The site on this target, a phage protein from Cyclobacteriaceae, posed a mixed chemical problem. A loop with exposed backbone groups lay among aromatic side chains, with charged residues on the neighboring helices. A binder had to cover greasy surface while replacing the hydrogen bonds that water would otherwise supply.

Target sequence: MISEKELKELKARLPYGYFKKTIEKSGMSERSVAYFFSGQSYNLDIHAAAIQVADEYEELKAVKLKRKNAVSHG

Starting binder, an 88-residue minibinder: QEEEEEEEKIIKKIMSFSLKIIKKLLKKAREKAKSKKAKERLIMLEAQYDDISDAFVRQEGGDELKDMESGLKKLIYELIIFLRRLSQ

Co-folded model of the target and the binder:
């Protein structure tokens, strides 16, 4: 089971719309994904999908920041 | 741009107030939801709430803010309907 602390830390990394994106990436039902994010159940495929959503979001933010810095150096 | 910044401030104030109201309504719904189906619906509504609330706490704005407000309005509507059904 994912701990309450780990779940909170994961949610802090997620973009708006992460619930729908996690459903799409995992191929799991809305019910199953909602139960995962509520801490009522654990599913490895849902957990991996949520991490992927978070990683992609963080990478997008990092790319935006590098583009800003590159412009000021350029 | 000055007009967009003031509109954004207004939207954020409305969302902050609405999020507090929805949290109270979710608490009421939790007290009233007794059946398995009602409890399952509540968990799904709470997941929708968390999605918006988590993003709002991170101070995400700009292009996504209006989408978040639209999602929040939908959630309020669905939660009110859900609470009505629980009272029947």
């Amino acid at each position: 089971m994912i701990s309450e602390k780990e779940l909170k830390e994961l949610k802090a990394r997620l973009p708006y719309g992460y619930f729908k994106k996690t459903i799409e990436k995992s191929g799991m039902s809305e019910r199953s994904v909602a139960y995962f994010f509520s801490g009522q159940s654990y599913n490895l495929d849902i957990h991996a999908a949520a991490i992927q959503v978070a990683d992609e979001y963080e990478e997008l933010k990092a790319v935006k920041l590098k583009r800003k810095n590159a412009v000021s150096h350029g | 741009q000055e007009e967009e910044e003031e509109e954004e401030k207004i939207i954020k104030k409305i969302m902050s107030f609405s999020l507090k109201i929805i949290k109270k309504l979710l608490k009421k719904a939790r007290e009233k939801a007794k059946s398995k189906k009602a409890k399952e619906r509540l968990i799904m509504l709470e997941a929708q709430y968390d999605d918006i609330s988590d993003a709002f706490v991170r101070q995400e704005g700009g292009d996504e803010l209006k989408d978040m407000e639209s999602g929040l309005k939908k959630l309020i509507y669905e939660l009110i309907i859900f609470l009505r059904r629980l009272s029947q």

The binder laid its second helix across the site, with support from the following loop and third helix. Each design was made from, and compared with, the best so far, called the parent. All structures and outcomes here came from computation, and none was measured in an assay.

The first design combined p.Asp51Glu and p.Asp54Ala in the second helix. Asp51 had rested against target Gly17, Tyr18 and Phe19 and hydrogen-bonded to their backbone, while Asp54 had bonded to Tyr18. It scored far below the parent. Glu51 kept the backbone bonds, but Ala54 made no steady contact, and binder Ala47 and Gln48 lost contacts too. The longer acid may have displaced the helix, or the missing Tyr18 bond may have mattered.

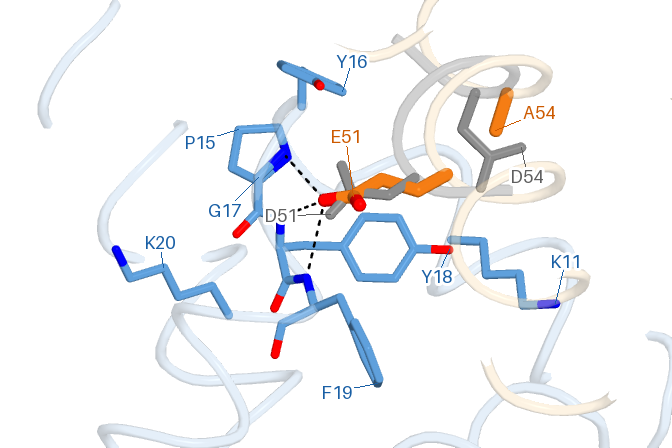
p.Asp51Glu and p.Asp54Ala near target Gly17, Tyr18 and Phe19, with old side chains gray, new ones orange and target residues blue. Only one of the repeated predictions is pictured each time, with dashes for its possible hydrogen bonds; a bond that most other predictions lack is treated as absent in the text.

Next came p.Ala47Leu and p.Arg58Lys on the same helix. Ala47 had sat against target Phe19 and Ala34, and Arg58 had bonded to the backbone of target Lys11 and Leu14. Predicted affinity was much lower. Leu47 touched Ala34 and Phe37, Lys58 bonded to the Ala12 and Leu14 backbone, and binder Gln48 and Asp51 both lost Phe19. Added bulk at 47 plausibly pushed the helix off that ring, though neither replacement was isolated.

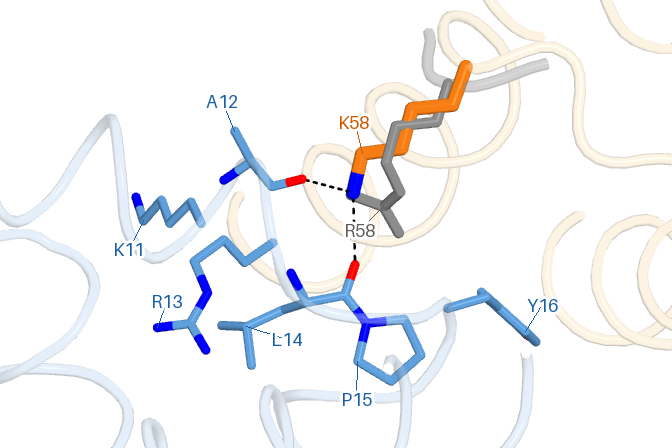
p.Arg58Lys beside target Lys11, Ala12 and Leu14.

In the first helix, p.Glu6Ala removed a charge that had no steady contact with the target. The design scored level with the parent, which was retained. Ala6 made no contact either, as expected so far from the site.

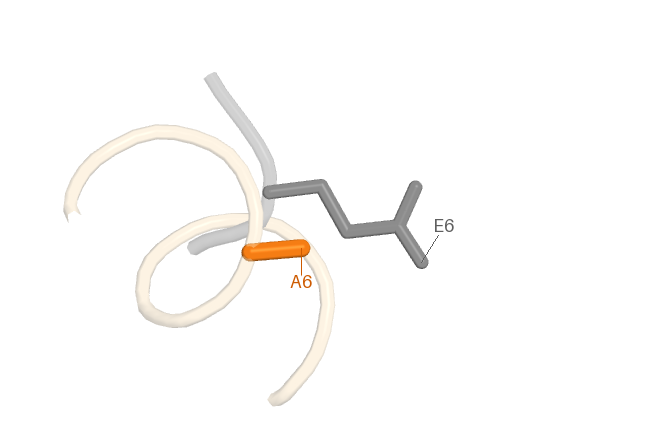
p.Glu6Ala, with no target residue near enough to draw.

The replacements p.Ile52Leu and p.Met68Leu, in the second and third helices, changed two residues that leaned on target Tyr16. Together they were computed to be strongly unfavorable. Both leucines still reached the ring, but the backbone of binder Asp67 lost its hydrogen bond to it. A change in side-chain shape may have shifted the fit, although the contacts did little to explain so large a drop.

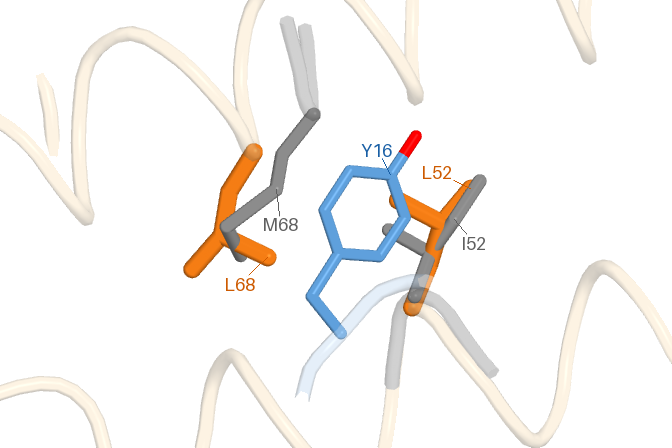
p.Ile52Leu and p.Met68Leu around target Tyr16.

Another design paired p.Ile43Leu, where the second helix met target Ala34 and Tyr35, with p.Ile52Phe, next to target Tyr16. It scored below the parent. Both new residues kept the old partners, and binder Glu40 even gained a hydrogen bond to Tyr35. The contacts did not account for the decline.

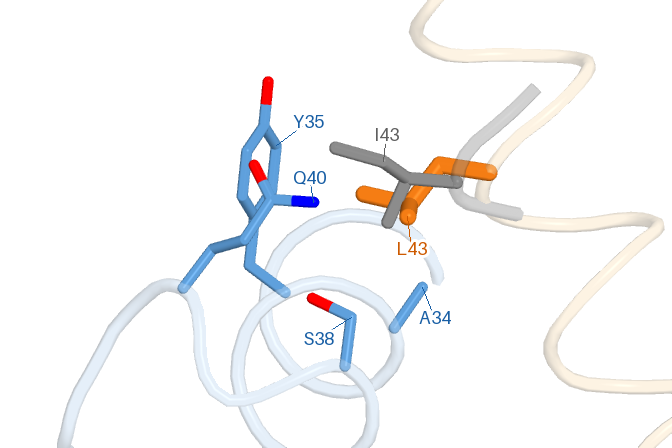
p.Ile43Leu near target Ala34 and Tyr35.

With p.Ala47Trp, the largest side chain took the place of the methyl group facing target Phe19 and Ala34. Predicted affinity was far lower, and the binder could not be placed reliably. As the leucine had suggested, there was probably little room where the helix approached the target so closely.

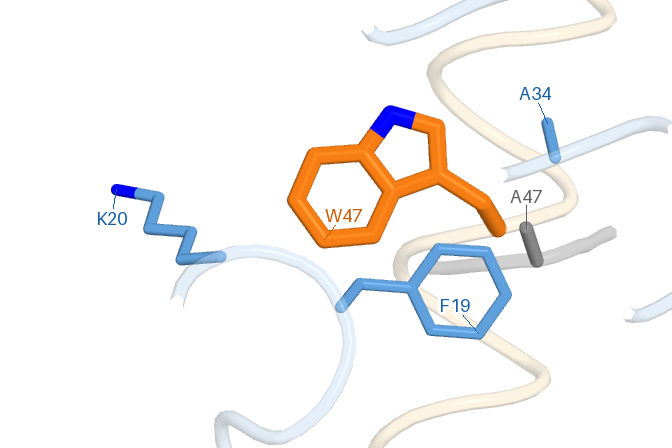
p.Ala47Trp by target Phe19, Lys20 and Ala34.

Two acids were removed by p.Asp50Ser and p.Glu64Ala. Asp50, in the second helix, had formed a salt bridge with target Lys11, whereas Glu64, in the third, had only grazed target Tyr16. The pair was computed to be strongly unfavorable. Ser50 merely brushed Lys11 and Tyr18, Ala64 had no steady partner, and binder Glu40 and Ile52 lost some packing. The broken salt bridge was the likelier cause, though it was not tested alone.

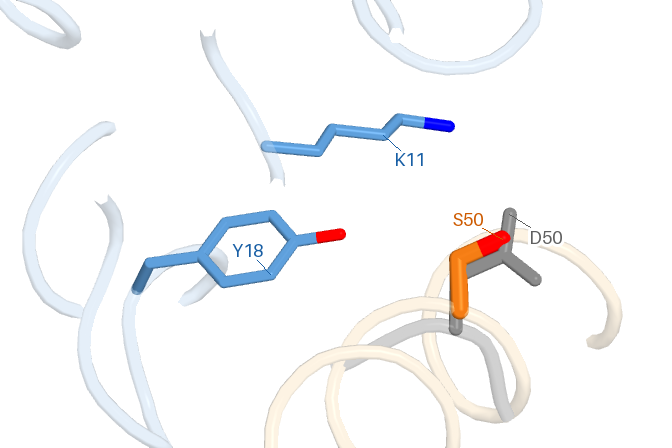
p.Asp50Ser near target Lys11 and Tyr18.

The design with p.Gln48Trp and p.Met68Val enlarged a residue lying against target Phe19 and shortened one against target Tyr16. Predicted affinity was about unchanged, so neither was kept. Both held their partners, while binder Ile52 slipped off Tyr16. Position 48 apparently had more room than 47, unless opposing effects cancelled.

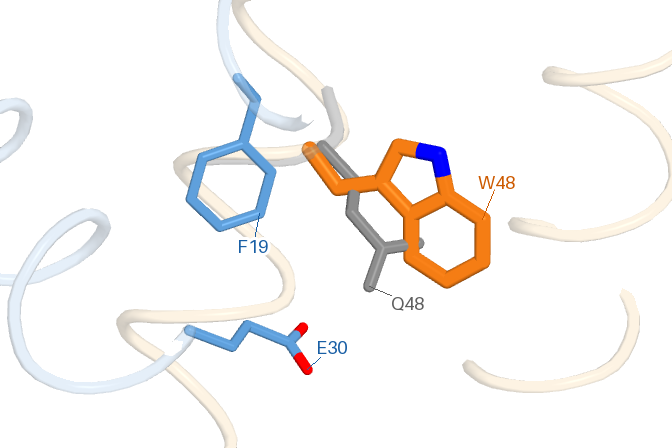
p.Gln48Trp beside target Phe19 and Glu30.

On its own, p.Ile43Met put a longer, unbranched chain where isoleucine had met target Ala34 and Tyr35. This design scored below the parent. Met43 kept both contacts and reached target Ser38 as well, but binder Met44 came away from Ala34. The extra length may have crowded this patch more than it filled it.

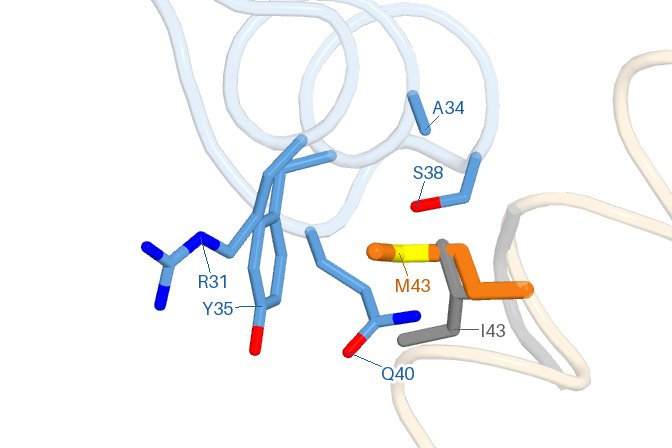
p.Ile43Met near target Ala34, Tyr35 and Ser38.

Back in the first helix, p.Lys32Leu exchanged a charge with no steady target contact for a hydrophobic group. The replacement was computed to be neutral and was not kept. Leu32 likewise stayed clear of the target.

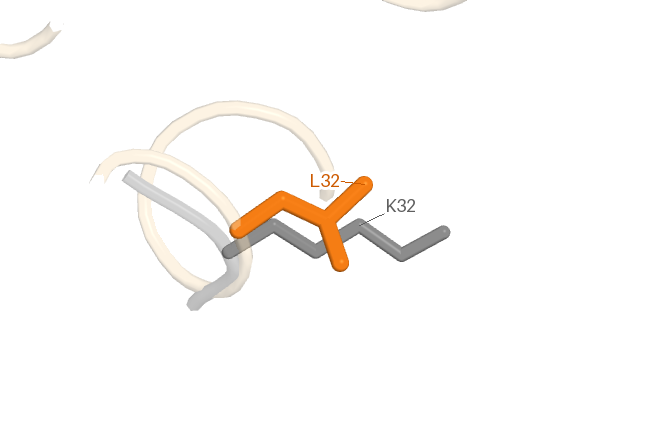
p.Lys32Leu, with no target residue within drawing range.

The replacements p.Asp50Phe and p.Arg58Leu made two charged positions hydrophobic. Asp50 had paired with target Lys11, and Arg58 had bonded to the backbone of Lys11 and Leu14. The design scored far below the parent and yielded no trustworthy binding arrangement. Neither new side chain could form such bonds, which probably left this end of the helix unanchored.

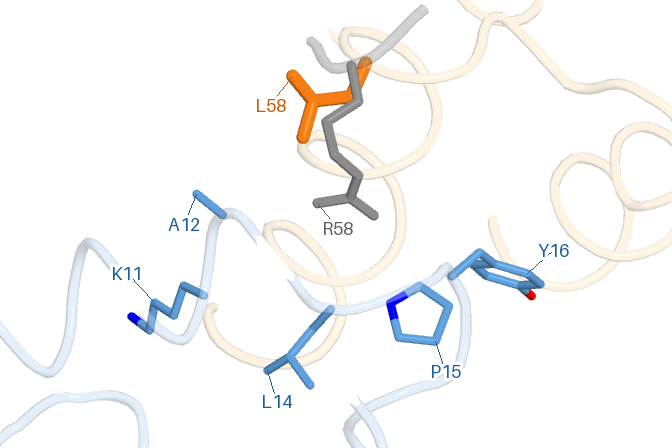
p.Arg58Leu near target Lys11, Ala12 and Leu14.

Then p.Ile43Met, at target Ala34 and Tyr35, returned alongside p.Met44Tyr, where methionine had lain across target Glu30, Arg31 and Ala34. Predicted affinity was lower. Met43 added Arg31, Tyr44 touched Phe19 and Glu30, and binder Glu40 and Ala47 lost packing. Binder Asp54 gained a salt bridge to target Lys11 and Arg58 reached target Tyr57, suggesting a shifted helix. Because Met43 alone had been unfavorable, the tyrosine's share was unclear.

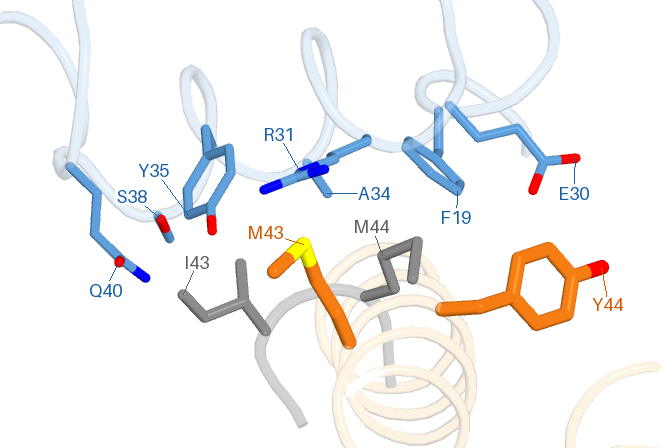
p.Ile43Met and p.Met44Tyr among target Phe19, Glu30, Arg31, Ala34 and Tyr35.

The next design joined p.Arg58Lys to p.Arg85Ile. Arg58 had bonded to the backbone of target Lys11 and Leu14, while Arg85, in the third helix, had no steady target contact. It scored above the parent and took its place. Lys58 bonded to the backbone of Lys11, Ala12 and Leu14. Binder Gln48 gained a hydrogen bond to target Glu30, and Ile52 left Tyr16. A compact ammonium group may suit the carbonyls at the end of this target helix, though Ile85 could have contributed indirectly. The result also pointed to Leu47 as the liability in the earlier design with Lys58.

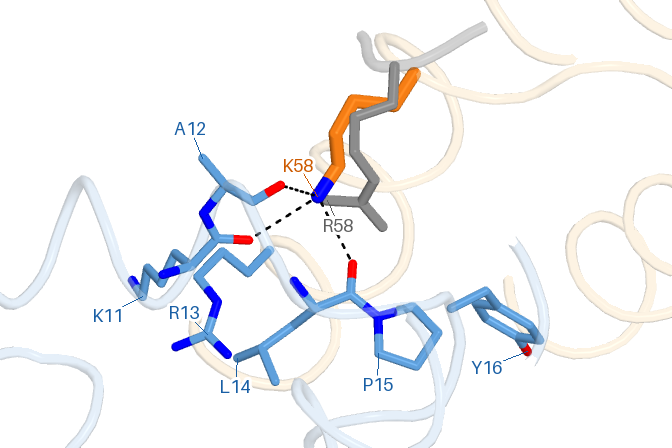
p.Arg58Lys with target Lys11, Ala12, Arg13 and Leu14.

From this parent, p.Glu40Ser and p.Lys58Leu altered both ends of the second helix's contact face. Glu40 had lain against target Arg31 and Tyr35 and formed a salt bridge with Arg31, and Lys58 had held the backbone around target Ala12. The combination was computed to be strongly unfavorable. Ser40 offered Arg31 only a hydrogen bond, Leu58 simply rested on Ala12, and binder Gln48 lost its Glu30 bond. Removing either charge could have explained the drop.

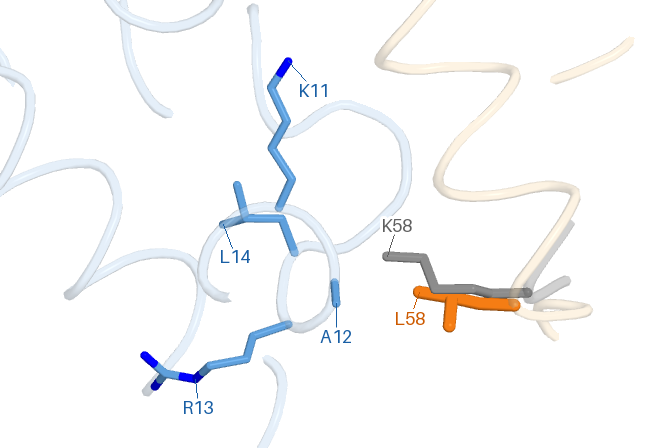
p.Lys58Leu near target Lys11, Ala12 and Leu14.

Tried alone, p.Asp51Glu added one methylene to the acid bonded to the backbone of target Gly17, Tyr18 and Phe19. Predicted affinity was much lower. Glu51 kept those bonds and also touched Tyr16, while binder Gln48 lost its bond to target Glu30. The contacts hardly revealed the cost, but the longer chain probably reached the backbone amides only with strain or a shift of the helix. This replacement could have accounted for the first design's result.

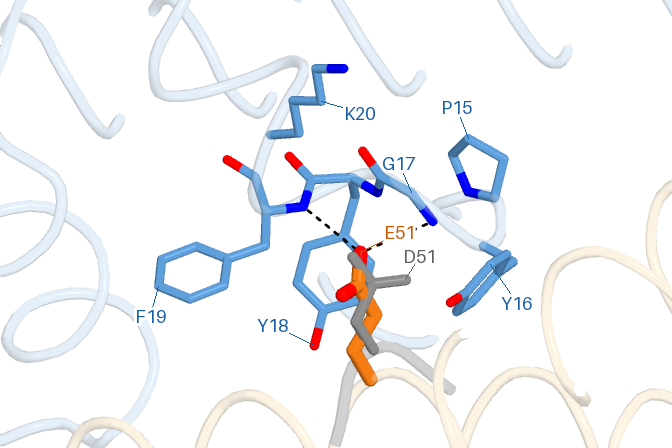
p.Asp51Glu against target Tyr16, Gly17, Tyr18 and Phe19.

With p.Glu40Asp, the acid that met target Arg31 and Tyr35 was shortened by one methylene. The replacement was computed to be favorable, and this design became the parent. Asp40 preserved the packing and the Arg31 salt bridge and added a hydrogen bond to Tyr35. The shorter, less flexible chain seemed to hold its carboxylate where it could serve both partners.

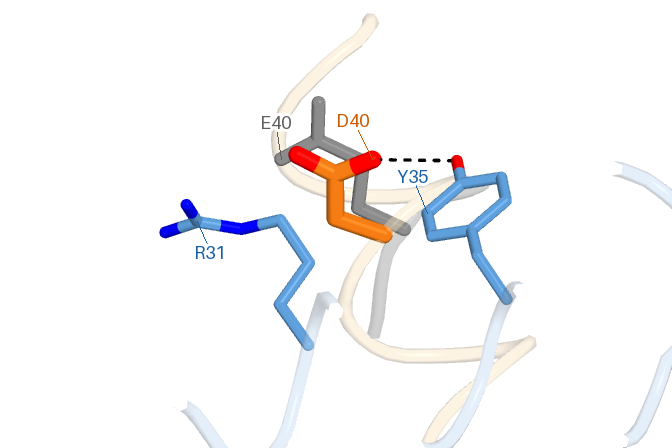
p.Glu40Asp with target Arg31 and Tyr35.

In the third helix, p.Tyr77Lys replaced an aromatic residue that had no steady target contact. The design scored about the same as the parent and was set aside. Lys77 found no partner on the target either.

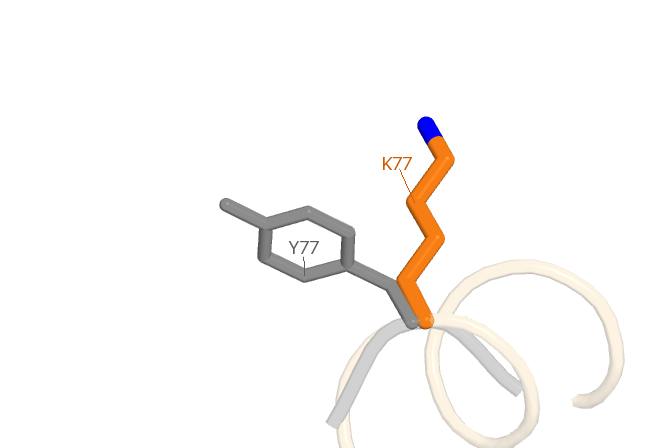
p.Tyr77Lys, with no target residue close enough to show.

The replacements p.Asp40Gln and p.Asp50Glu changed the binder's partners for target Arg31 and Lys11, respectively; Asp40 had also bonded to target Tyr35. The design scored far below the parent. Gln40 kept its packing but lost both the salt bridge and the hydrogen bond, whereas Glu50 still paired with Lys11. Binder Gln48 lost Glu30, and Asp51 picked up Tyr16. Neutralizing position 40 was the more evident cost, but the longer acid at 50 could not be cleared.

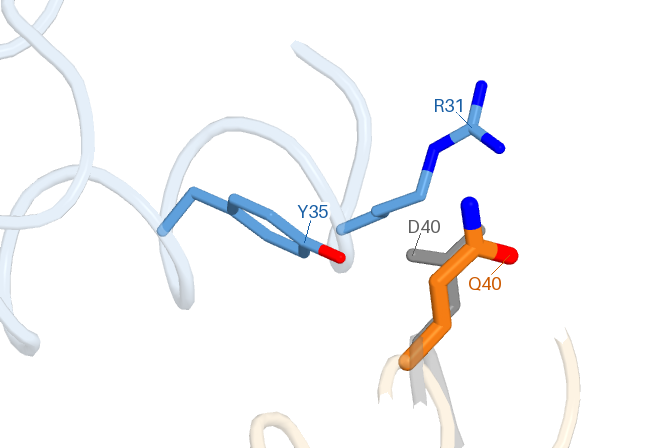
p.Asp40Gln beside target Arg31 and Tyr35.

The replacement p.Ile43Ala trimmed the side chain at target Ala34 and Tyr35, while p.Gly71Asp added an acid where the third helix had scarcely reached target Tyr16. Predicted affinity was essentially unchanged, and the parent stayed. Ala43 touched only Tyr35, and Asp71 hydrogen-bonded to Tyr16. Binder Met44 lost Ala34, and the Asp67 backbone lost its Tyr16 bond. Gains and losses may have balanced, or these contacts may have mattered little.

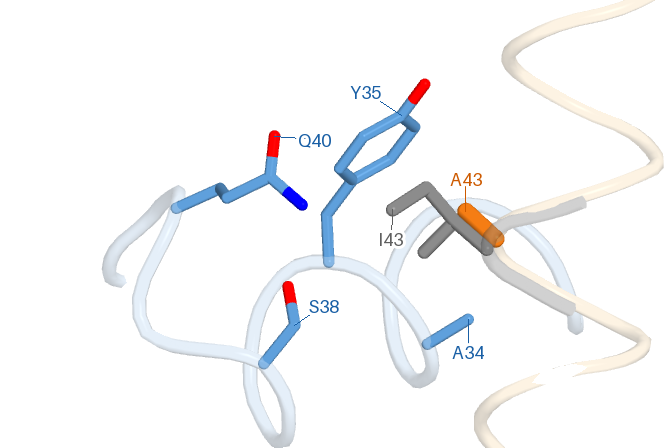
p.Ile43Ala near target Ala34 and Tyr35.

The best design overall carried p.Glu40Asp, p.Arg58Lys and p.Arg85Ile. It scored far above the starting binder, and its interface was predicted with confidence.

Final sequence: QEEEEEEEKIIKKIMSFSLKIIKKLLKKAREKAKSKKAKDRLIMLEAQYDDISDAFVKQEGGDELKDMESGLKKLIYELIIFLRILSQ

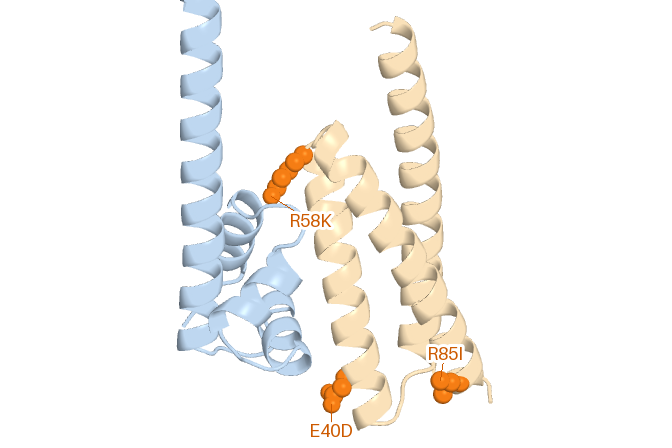
The whole final complex, with the target pale blue, the binder pale orange and side chains that differ from the start as orange spheres.

The predictions favored a close-fitting helix held by precisely sized polar side chains. The clearest preferences were aspartate over glutamate at binder position 51, against the backbone of target Gly17 to Phe19, and at 40, beside target Arg31 and Tyr35. Evidence from paired replacements also supported an aspartate at 50 for target Lys11 and a positive donor at 58 for the backbone of Lys11, Ala12 and Leu14, with lysine in the best design. Binder Asp54 and Glu60 added bonds to target Tyr18 and Tyr57, though their separate worth was unknown.

Between the anchors, the predictions favored modest hydrophobic residues: alanine at 47, isoleucine over methionine at 43, and the original methionine at 44. Position 48 appeared more forgiving, while no tested change around target Tyr16 brought a gain, and neither did lone replacements away from the interface. The changes to avoid were bulk at 47, extra length at 51 and, judging from the paired designs, loss of charge at 40, 50 or 58.